A binder that lies along an exposed protein strand faces a chemical trade: the polar groups it strips of water need new partners, while its side chains must fit a mixture of greasy and charged neighbours. That was the problem posed by this site on dTDP-4-dehydrorhamnose 3,5-epimerase. Every structure and outcome here was computed, and no binding was measured.

Target sequence: MIFTATELPGATVVDLEPRRDERGQFARTWCEREFAAHGLPSRMVQGSVSVNHQAGTLRGMHFQGAPHQEDKLVRCLRGAVWDAIVDLRPESPTYCRWIGVELTESNGRMLLVPKGFAHGFITLTDDAVVSYQMSAFYEPTAERGARHDDPAFDIRWPQPVRQISDKDRSWPDFIPEPGRSPGALERMHP

Starting minibinder: MRRRLTEAERLYRRARALAERLERRYSRELGYPVSVVVIMGSGPDVAAVVLRVDDGIFTYILRRRR

A model of the two together, with the target as the first chain:
């Protein structure tokens, strides 16, 4: 697998290395040793899929609160999604900053989402299927979220939202920790 | 019917177009599929187009037009 660092520390794009022949291709999608060698989370304990019927379906932004924080390895098995993550680590130099990456069946691309990040996506095609591997078990009492349009992040989605759950529409405003907002941090003295 | 694109949608389309062009060019020249990734981010309204060729990583930075 090929690992590409992003501007958000620890958030990593992971690309496949397929071996092809006349039948198709074979590619490793998870390797504990390769992840550990790159200083990345190396233990995944739970896997899930989401099936999304309509293009413009948004899910997120989701995370689990401490002590149930999770790393996620996310990939698109069918169709295409635009996957967005927000750094929610108060000590991070990129606190409240985001990135978005296209994950598709055809590119086979994965995104490693570290603990302390919020995660969501918007589907770019009908019938998109997203696969997840997590480093922690689902803990319903630790479930947290923020709205996709929260002004604290100002995520710029690549297309309009067509479908979103009432739950995801109604997450409370994210309140950054005092003195940790991106603007305040950027204007602090050297 | 055409819908007016936002600046973010325009930047994303520009970055995708560059990525597709680089993938086609280098996949053809090298004789195998080349990986190019588009990363959109919140810091200064930029897109990063990251190309990996042989041992090299090349990053193209596109910024939002004002």
């Amino acid at each position: 697998m090929i690992f590409t660092a992003t501007e958000l520390p620890g958030a990593t794009v992971v690309d496949l290395e397929p071996r092809r022949d006349e039948r198709g291709q074979f590619a490793r999608t998870w390797c504990e040793r390769e992840f550990a060698a790159h200083g990345l989370p190396s233990r995944m304990v739970q896997g899930s899929v989401s099936v999304n019927h309509q293009a413009g379906t948004l899910r997120g932004m989701h995370f689990q609160g401490a002590p149930h924080q999770e790393d996620k390895l996310v990939r698109c098995l069918r169709g295409a999604v635009w996957d967005a993550i927000v750094d929610l680590r108060p000590e991070s130099p990129t606190y409240c900053r985001w990135i978005g990456v296209e994950l598709t069946e055809s590119n086979g691309r994965m995104l490693l989402v570290p603990k302390g990040f919020a995660h969501g996506f918007i589907t770019l095609t009908d019938d998109a299927v997203v696969s997840y591997q997590m480093s922690a078990f689902y803990e319903p009492t630790a479930e947290r979220g923020a709205r996709h349009d929260d002004p604290a992040f100002d995520i710029r989605w690549p297309q309009p939202v067509r479908q979103i759950s009432d739950k995801d529409r109604s997450w409370p405003d994210f309140i950054p920790e005092p003195g940790r907002s991106p603007g305040a941090l950027e204007r602090m003295h050297p | 019917m055409r819908r007016r694109l936002t600046e973010a949608e325009r930047l994303y389309r520009r970055a995708r177009a560059l990525a597709e062009r680089l993938e086609r060019r280098y996949s053809r020249e090298l004789g195998y599929p080349v990986s190019v990734v588009v990363i959109m981010g919140s810091g200064p309204d930029v897109a990063a187009v990251v190309l990996r060729v042989d041992d090299g990583i090349f990053t193209y930075i596109l910024r939002r037009r004002r």

In the starting model, the 66-residue binder laid its first strand and adjoining loop against the target, pairing backbones with target Gly100 and Trp98. Its first helix reached target Trp82, Glu102 and Pro158.

The first trial, p.Val37Ile, greatly improved predicted binding. On the binder's first strand, valine had touched target Val13 and Arg109. Isoleucine kept both and reached Thr4, suggesting that its extra carbon filled spare room. Although binder Ser35 lost a hydrogen bond to target Asp15, this became the current lead.

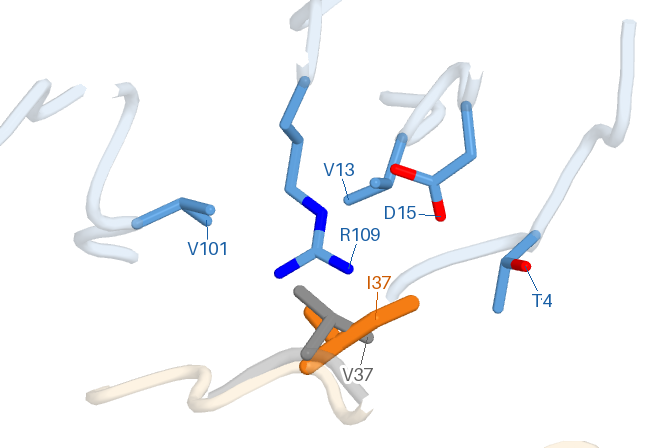
The p.Val37Ile swap (old side chain gray, new orange) beside target Thr4, Val13 and Arg109 (blue). Each close-up shows one of several predicted models, with close polar atoms joined by dashes; the text goes by what most predictions agree on, which may be fewer bonds.

Trial 2 combined p.Ser42Ala, p.Asp45Arg, p.Arg52Phe and p.Arg64Gln, and predicted affinity decreased sharply. No reliable binding arrangement emerged. The swaps removed side chains that had hydrogen-bonded to target Trp98, Phe3 and Thr4, a plausible cost, though none could be blamed alone.

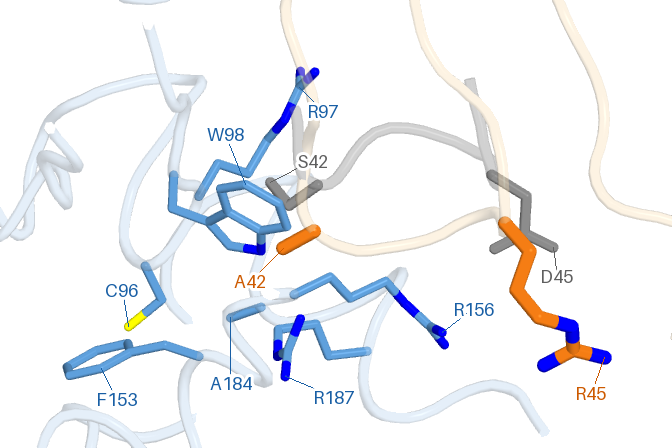
Swaps p.Ser42Ala and p.Asp45Arg near target Arg97, Trp98 and Arg156.

With p.Tyr12Phe, p.Val38Ile, p.Met40Leu and p.Pro44Arg in trial 3, the modelled interface deteriorated. Phenylalanine on the binder's helix still rested against target Trp82 and Pro158 but lacked the hydroxyl that had bonded to Glu102. That loss may have mattered, since leucine preserved methionine's contacts and the other swaps changed little.

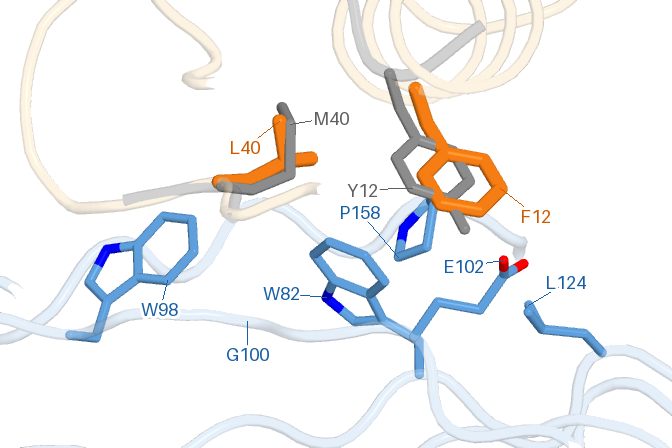
Swaps p.Met40Leu and p.Tyr12Phe with target Trp82, Trp98 and Glu102.

Trial 4 brought p.Met40Arg, p.Ser42Asn, p.Arg52Gln and p.Arg64Glu, which reduced predicted binding. Backbone pairing survived, but binder Arg40 sat near target Arg156, where the positive charges may have repelled each other. The binder's helix also lost packing against target Trp82, Arg156 and Pro158.

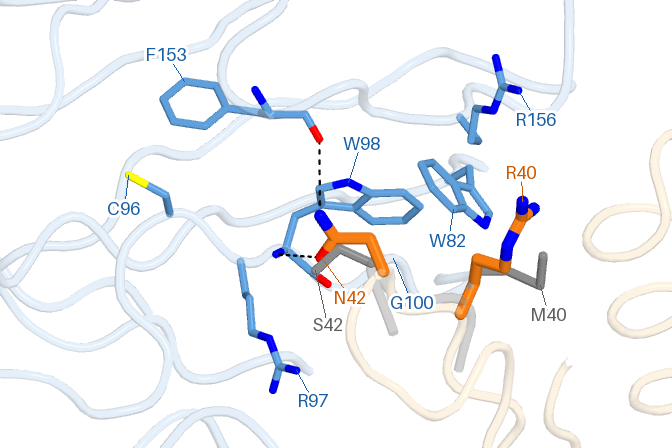
Swaps p.Ser42Asn and p.Met40Arg with target Trp82, Trp98 and Arg156.

In trial 5, p.Gly41Leu was predicted to be neutral. Leucine turned a glancing contact between the first strand and target Glu7 into packing, and binder Ser42 gained hydrogen bonds to target Arg97. The additions brought no clear advantage, and the swap was not kept.

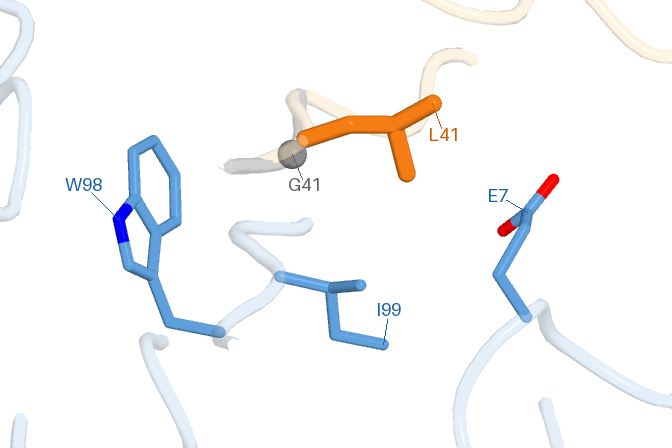
The p.Gly41Leu swap beside target Glu7, Trp98 and Ile99.

Trial 6 made p.Val38Ile alone, and predicted affinity increased. Valine had only brushed the target, whereas isoleucine lay against target Glu102 and formed a backbone hydrogen bond with it. The larger side chain may have settled the strand into longer pairing. The swap joined the current lead, and its benefit suggested that trial 3 had suffered from the accompanying changes.

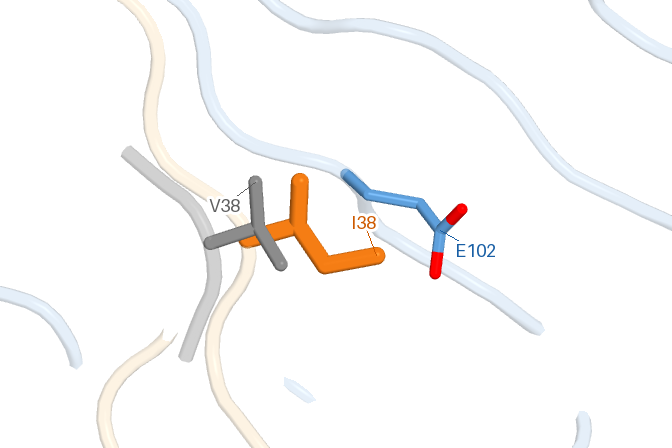
The p.Val38Ile swap beside target Glu102.

Trial 7 paired p.Glu9Met with p.Gly41Pro, and the modelled interface improved. Methionine extended the helix's contact from target Pro158 to Pro160, rings that suit a nonpolar neighbour, while the backbone of binder Pro41 accepted a hydrogen bond from target Arg156. Binder Arg4 also gained a salt bridge to target Asp154. Both swaps were carried forward, their separate contributions unknown.

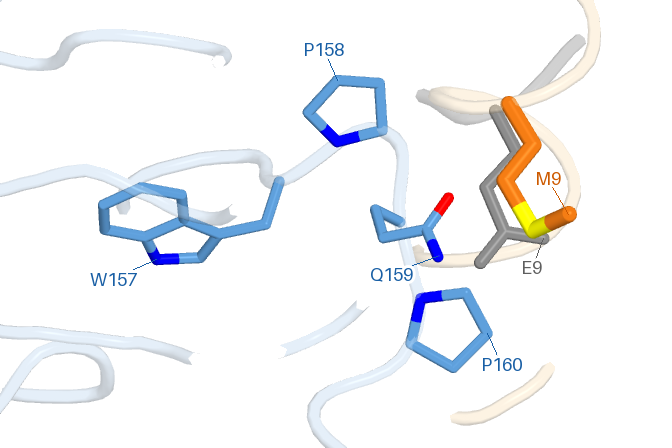
The p.Glu9Met swap near target Pro158 and Pro160.

In trial 8, p.Tyr12Met, p.Ile37Glu, p.Met40Ile and p.Ser42Val were predicted to impair binding severely, leaving the binder's placement uncertain. Possible causes included a charge beside nonpolar target Val13 and the loss of hydroxyls that had bonded to target Glu102 and Trp98.

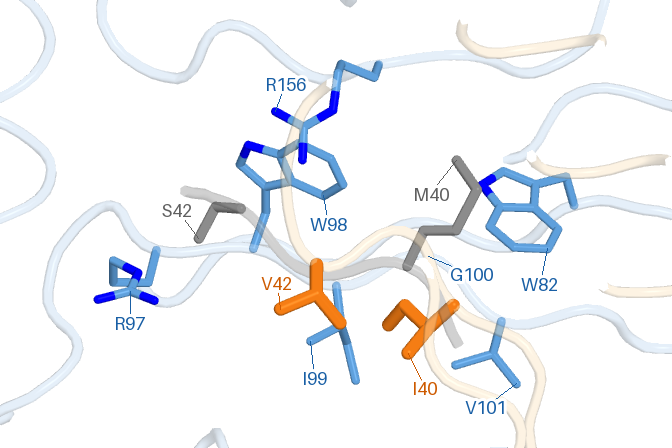
Swaps p.Ser42Val and p.Met40Ile, overlaid on the earlier pose, near target Trp82 and Trp98.

Trial 9, p.Ile37Lys, greatly reduced predicted binding and gave no dependable pose. Isoleucine had nestled among target Thr4, Val13 and Arg109. Lysine probably fitted that patch poorly and brought a positive charge too near the arginine.

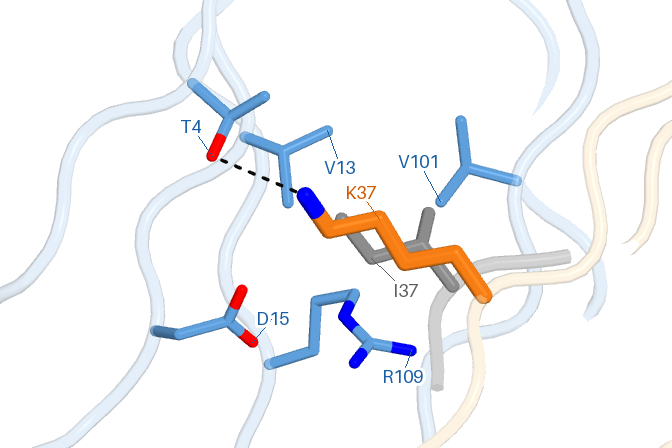
The p.Ile37Lys swap with target Thr4, Val13 and Arg109.

Trial 10 introduced p.Ala8Arg, p.Ser35Gln, p.Val36Tyr and p.Asp45Asn, together predicted to be strongly deleterious. The complex could not be modelled with confidence. Binder Asp45 had formed a salt bridge with target Arg156, so removing its charge while adding an arginine nearby may have hurt. Binder Ser35's hydrogen bond to target Arg109 was also at stake.

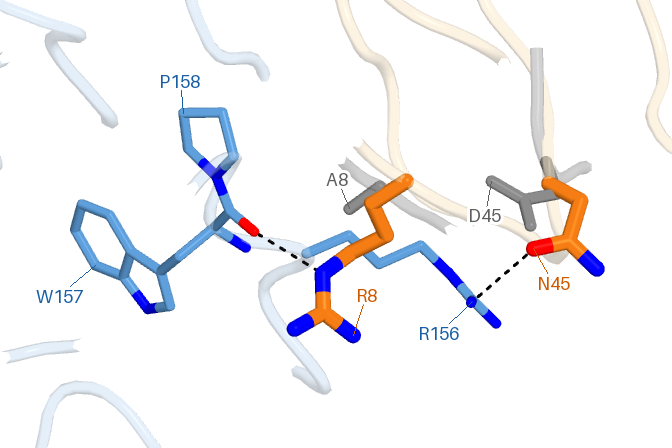
Swaps p.Ala8Arg and p.Asp45Asn near target Arg156 and Pro158.

With p.Ile37Trp and p.Pro41Gly in trial 11, predicted affinity decreased steeply. Tryptophan retained contact with target Arg109 but lost Thr4 and Val13, and glycine gave up the bond to target Arg156. Since earlier leads had carried that glycine, the bulky ring was the likelier culprit.

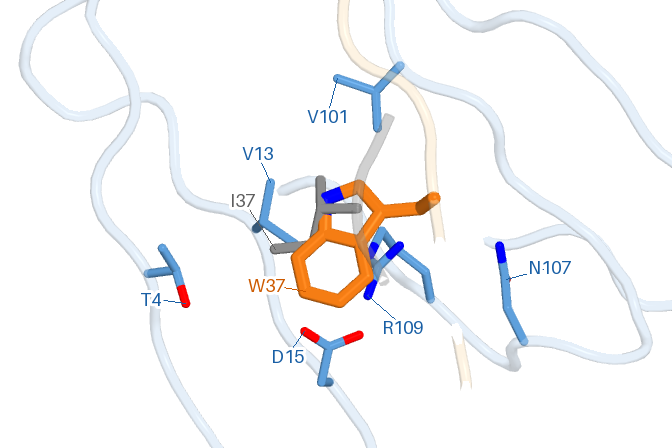
The p.Ile37Trp swap with target Thr4, Val13 and Arg109.

Trial 12, p.Ile38Tyr, was predicted to impair binding greatly, and no trustworthy pose remained. Isoleucine had contacted target Trp82 and Glu102. A long aromatic side chain may not have fitted there without disturbing the backbone pairing.

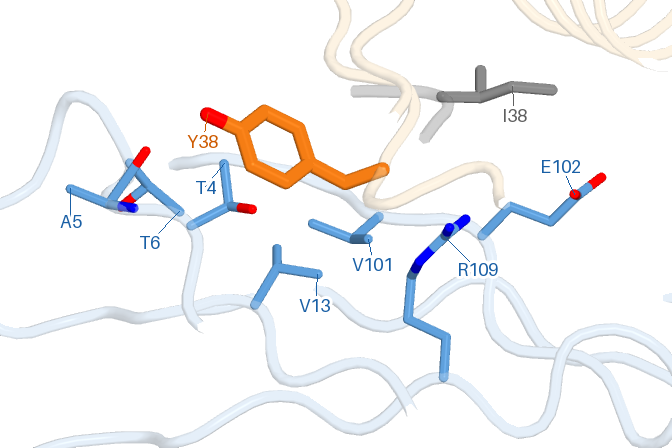
The p.Ile38Tyr swap, overlaid on the earlier pose, with target Val101, Glu102 and Arg109.

Trial 13 combined p.Arg4Val, p.Ile37Leu, p.Met40His and p.Pro41Arg, and the modelled interface deteriorated badly. The binder shifted, its Leu37 missed target Thr4, and its salt bridge to target Asp154 vanished. A new bridge from binder Arg41 to target Glu7 evidently did not compensate.

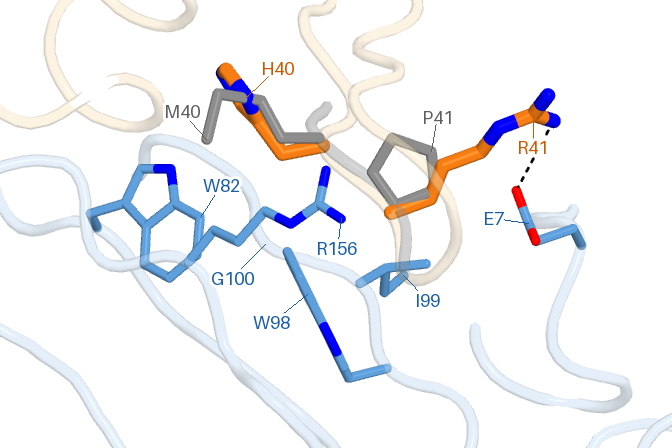
Swaps p.Met40His and p.Pro41Arg near target Glu7, Trp82 and Gly100.

In trial 14, p.Met9Glu, p.Pro44Gly, p.Ala48Lys and p.Ile57Met improved predicted binding. On the binder's second strand, Lys48 formed a salt bridge with target Glu7 where alanine had made no lasting contact, and binder Ser42 added a hydrogen bond to target Trp98. These gains may have outweighed lost contacts with target Asp154, Gln159 and Pro160. All four swaps entered the current lead, including the return to glutamate at binder position 9.

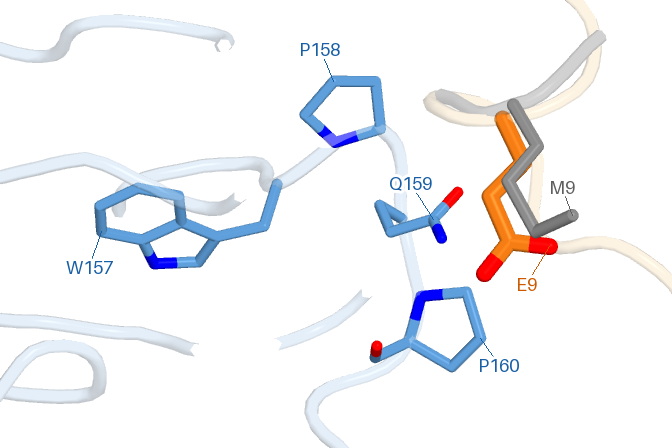
The p.Met9Glu swap near target Pro158 and Pro160.

Trial 15, p.Tyr32Arg, left predicted binding essentially unchanged. Neither side chain at this loop position engaged the target consistently, and tyrosine stayed.

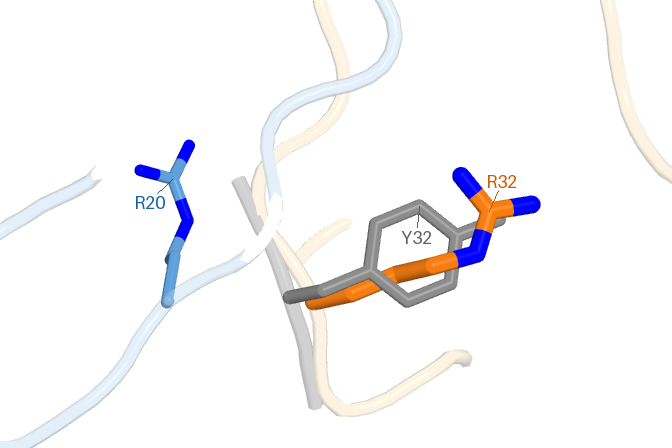
The p.Tyr32Arg swap with target Arg20.

Trial 16 made p.Val36Ala, p.Ile38Val, p.Pro41Arg and p.Gly44Pro, a set predicted to be deleterious. Binder Val38 lost the backbone bond to target Glu102, reversing trial 6 and offering a likely explanation. Binder Tyr12 also lost packing against target Glu102 and Leu124, while arginine again bridged to target Glu7 without rescuing the design.

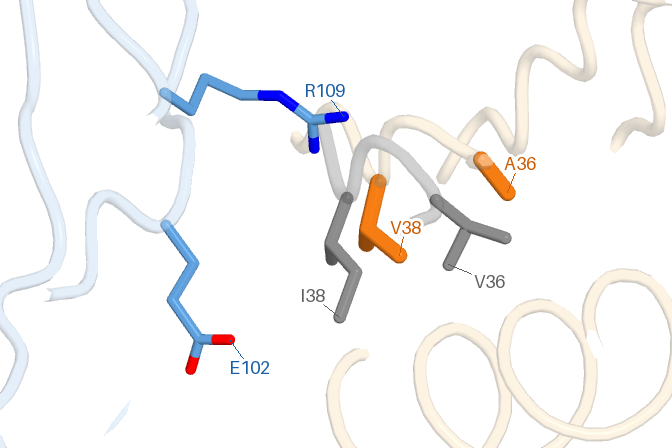
Swaps p.Ile38Val and p.Val36Ala beside target Glu102 and Arg109.

After p.Tyr12Lys in trial 17, predicted affinity decreased drastically, and the binder had no well-defined position. Tyrosine had lain among target Trp82, Leu124 and Pro158 while hydrogen-bonding to Glu102. Lysine could in principle complement that glutamate, but apparently could not replace the ring.

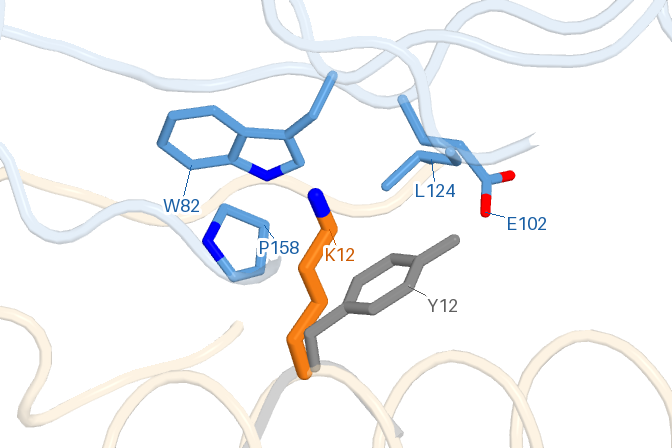
The p.Tyr12Lys swap, overlaid on the earlier pose, among target Trp82, Glu102, Leu124 and Pro158.

Trial 18 paired p.Ile39Met with p.Gly56Asp and was predicted to be neutral. On the first strand, methionine kept contact with target Val101 but lost Ile99, while neighbouring binder Ile38 gained target Trp82. The aspartate on the third strand found no regular partner. Neither swap was kept.

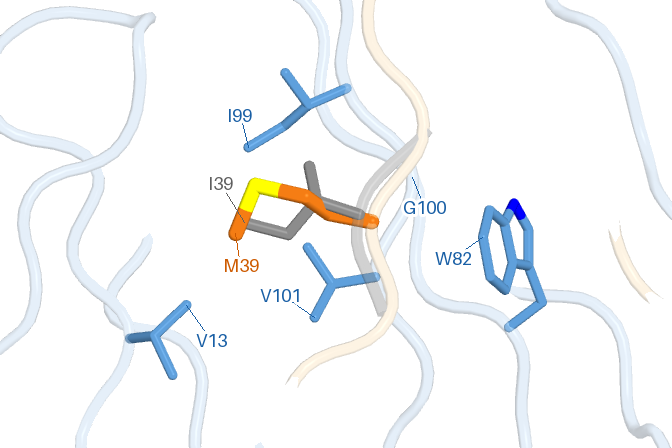
The p.Ile39Met swap near target Ile99 and Val101.

The best design came from trial 14, with predicted binding greatly improved over the start and a confidently modelled interface. It carried p.Val37Ile, p.Val38Ile, p.Gly41Pro, p.Pro44Gly, p.Ala48Lys and p.Ile57Met.

Final sequence: MRRRLTEAERLYRRARALAERLERRYSRELGYPVSVIIIMPSGGDVAKVVLRVDDGMFTYILRRRR

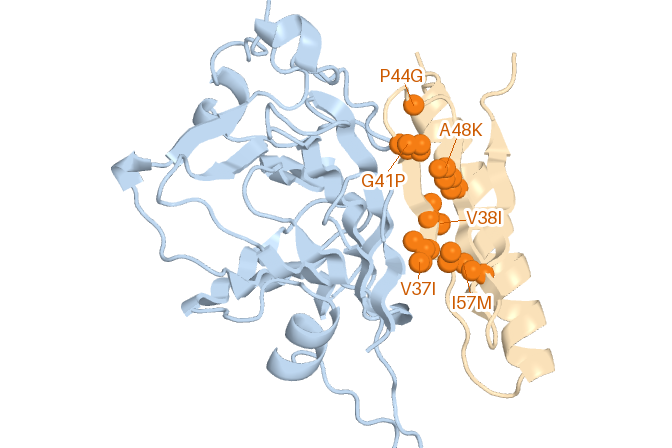
The final complex, with the target pale blue, the binder pale orange and side chains changed from the start as orange spheres.

The predictions favored a binder whose positions 38, 40 and 42 paired backbones with target Glu102, Gly100 and Trp98. The clearest side-chain preferences were isoleucine at binder position 37, against target Thr4, Val13 and Arg109, and isoleucine at binder position 38. On the binder's helix, Tyr12 supplied both a ring for packing and a hydroxyl for target Glu102. Binder Met40 against target Trp82, Ser42 bonded to target Trp98 and Lys48 opposite target Glu7 belonged to the favored arrangement, though none was tested alone. The models disfavored lysine at binder positions 12 and 37 and tyrosine at 38. Less directly, they argued against an acid or a bulky ring at binder position 37, and against added positive charge near target Arg156.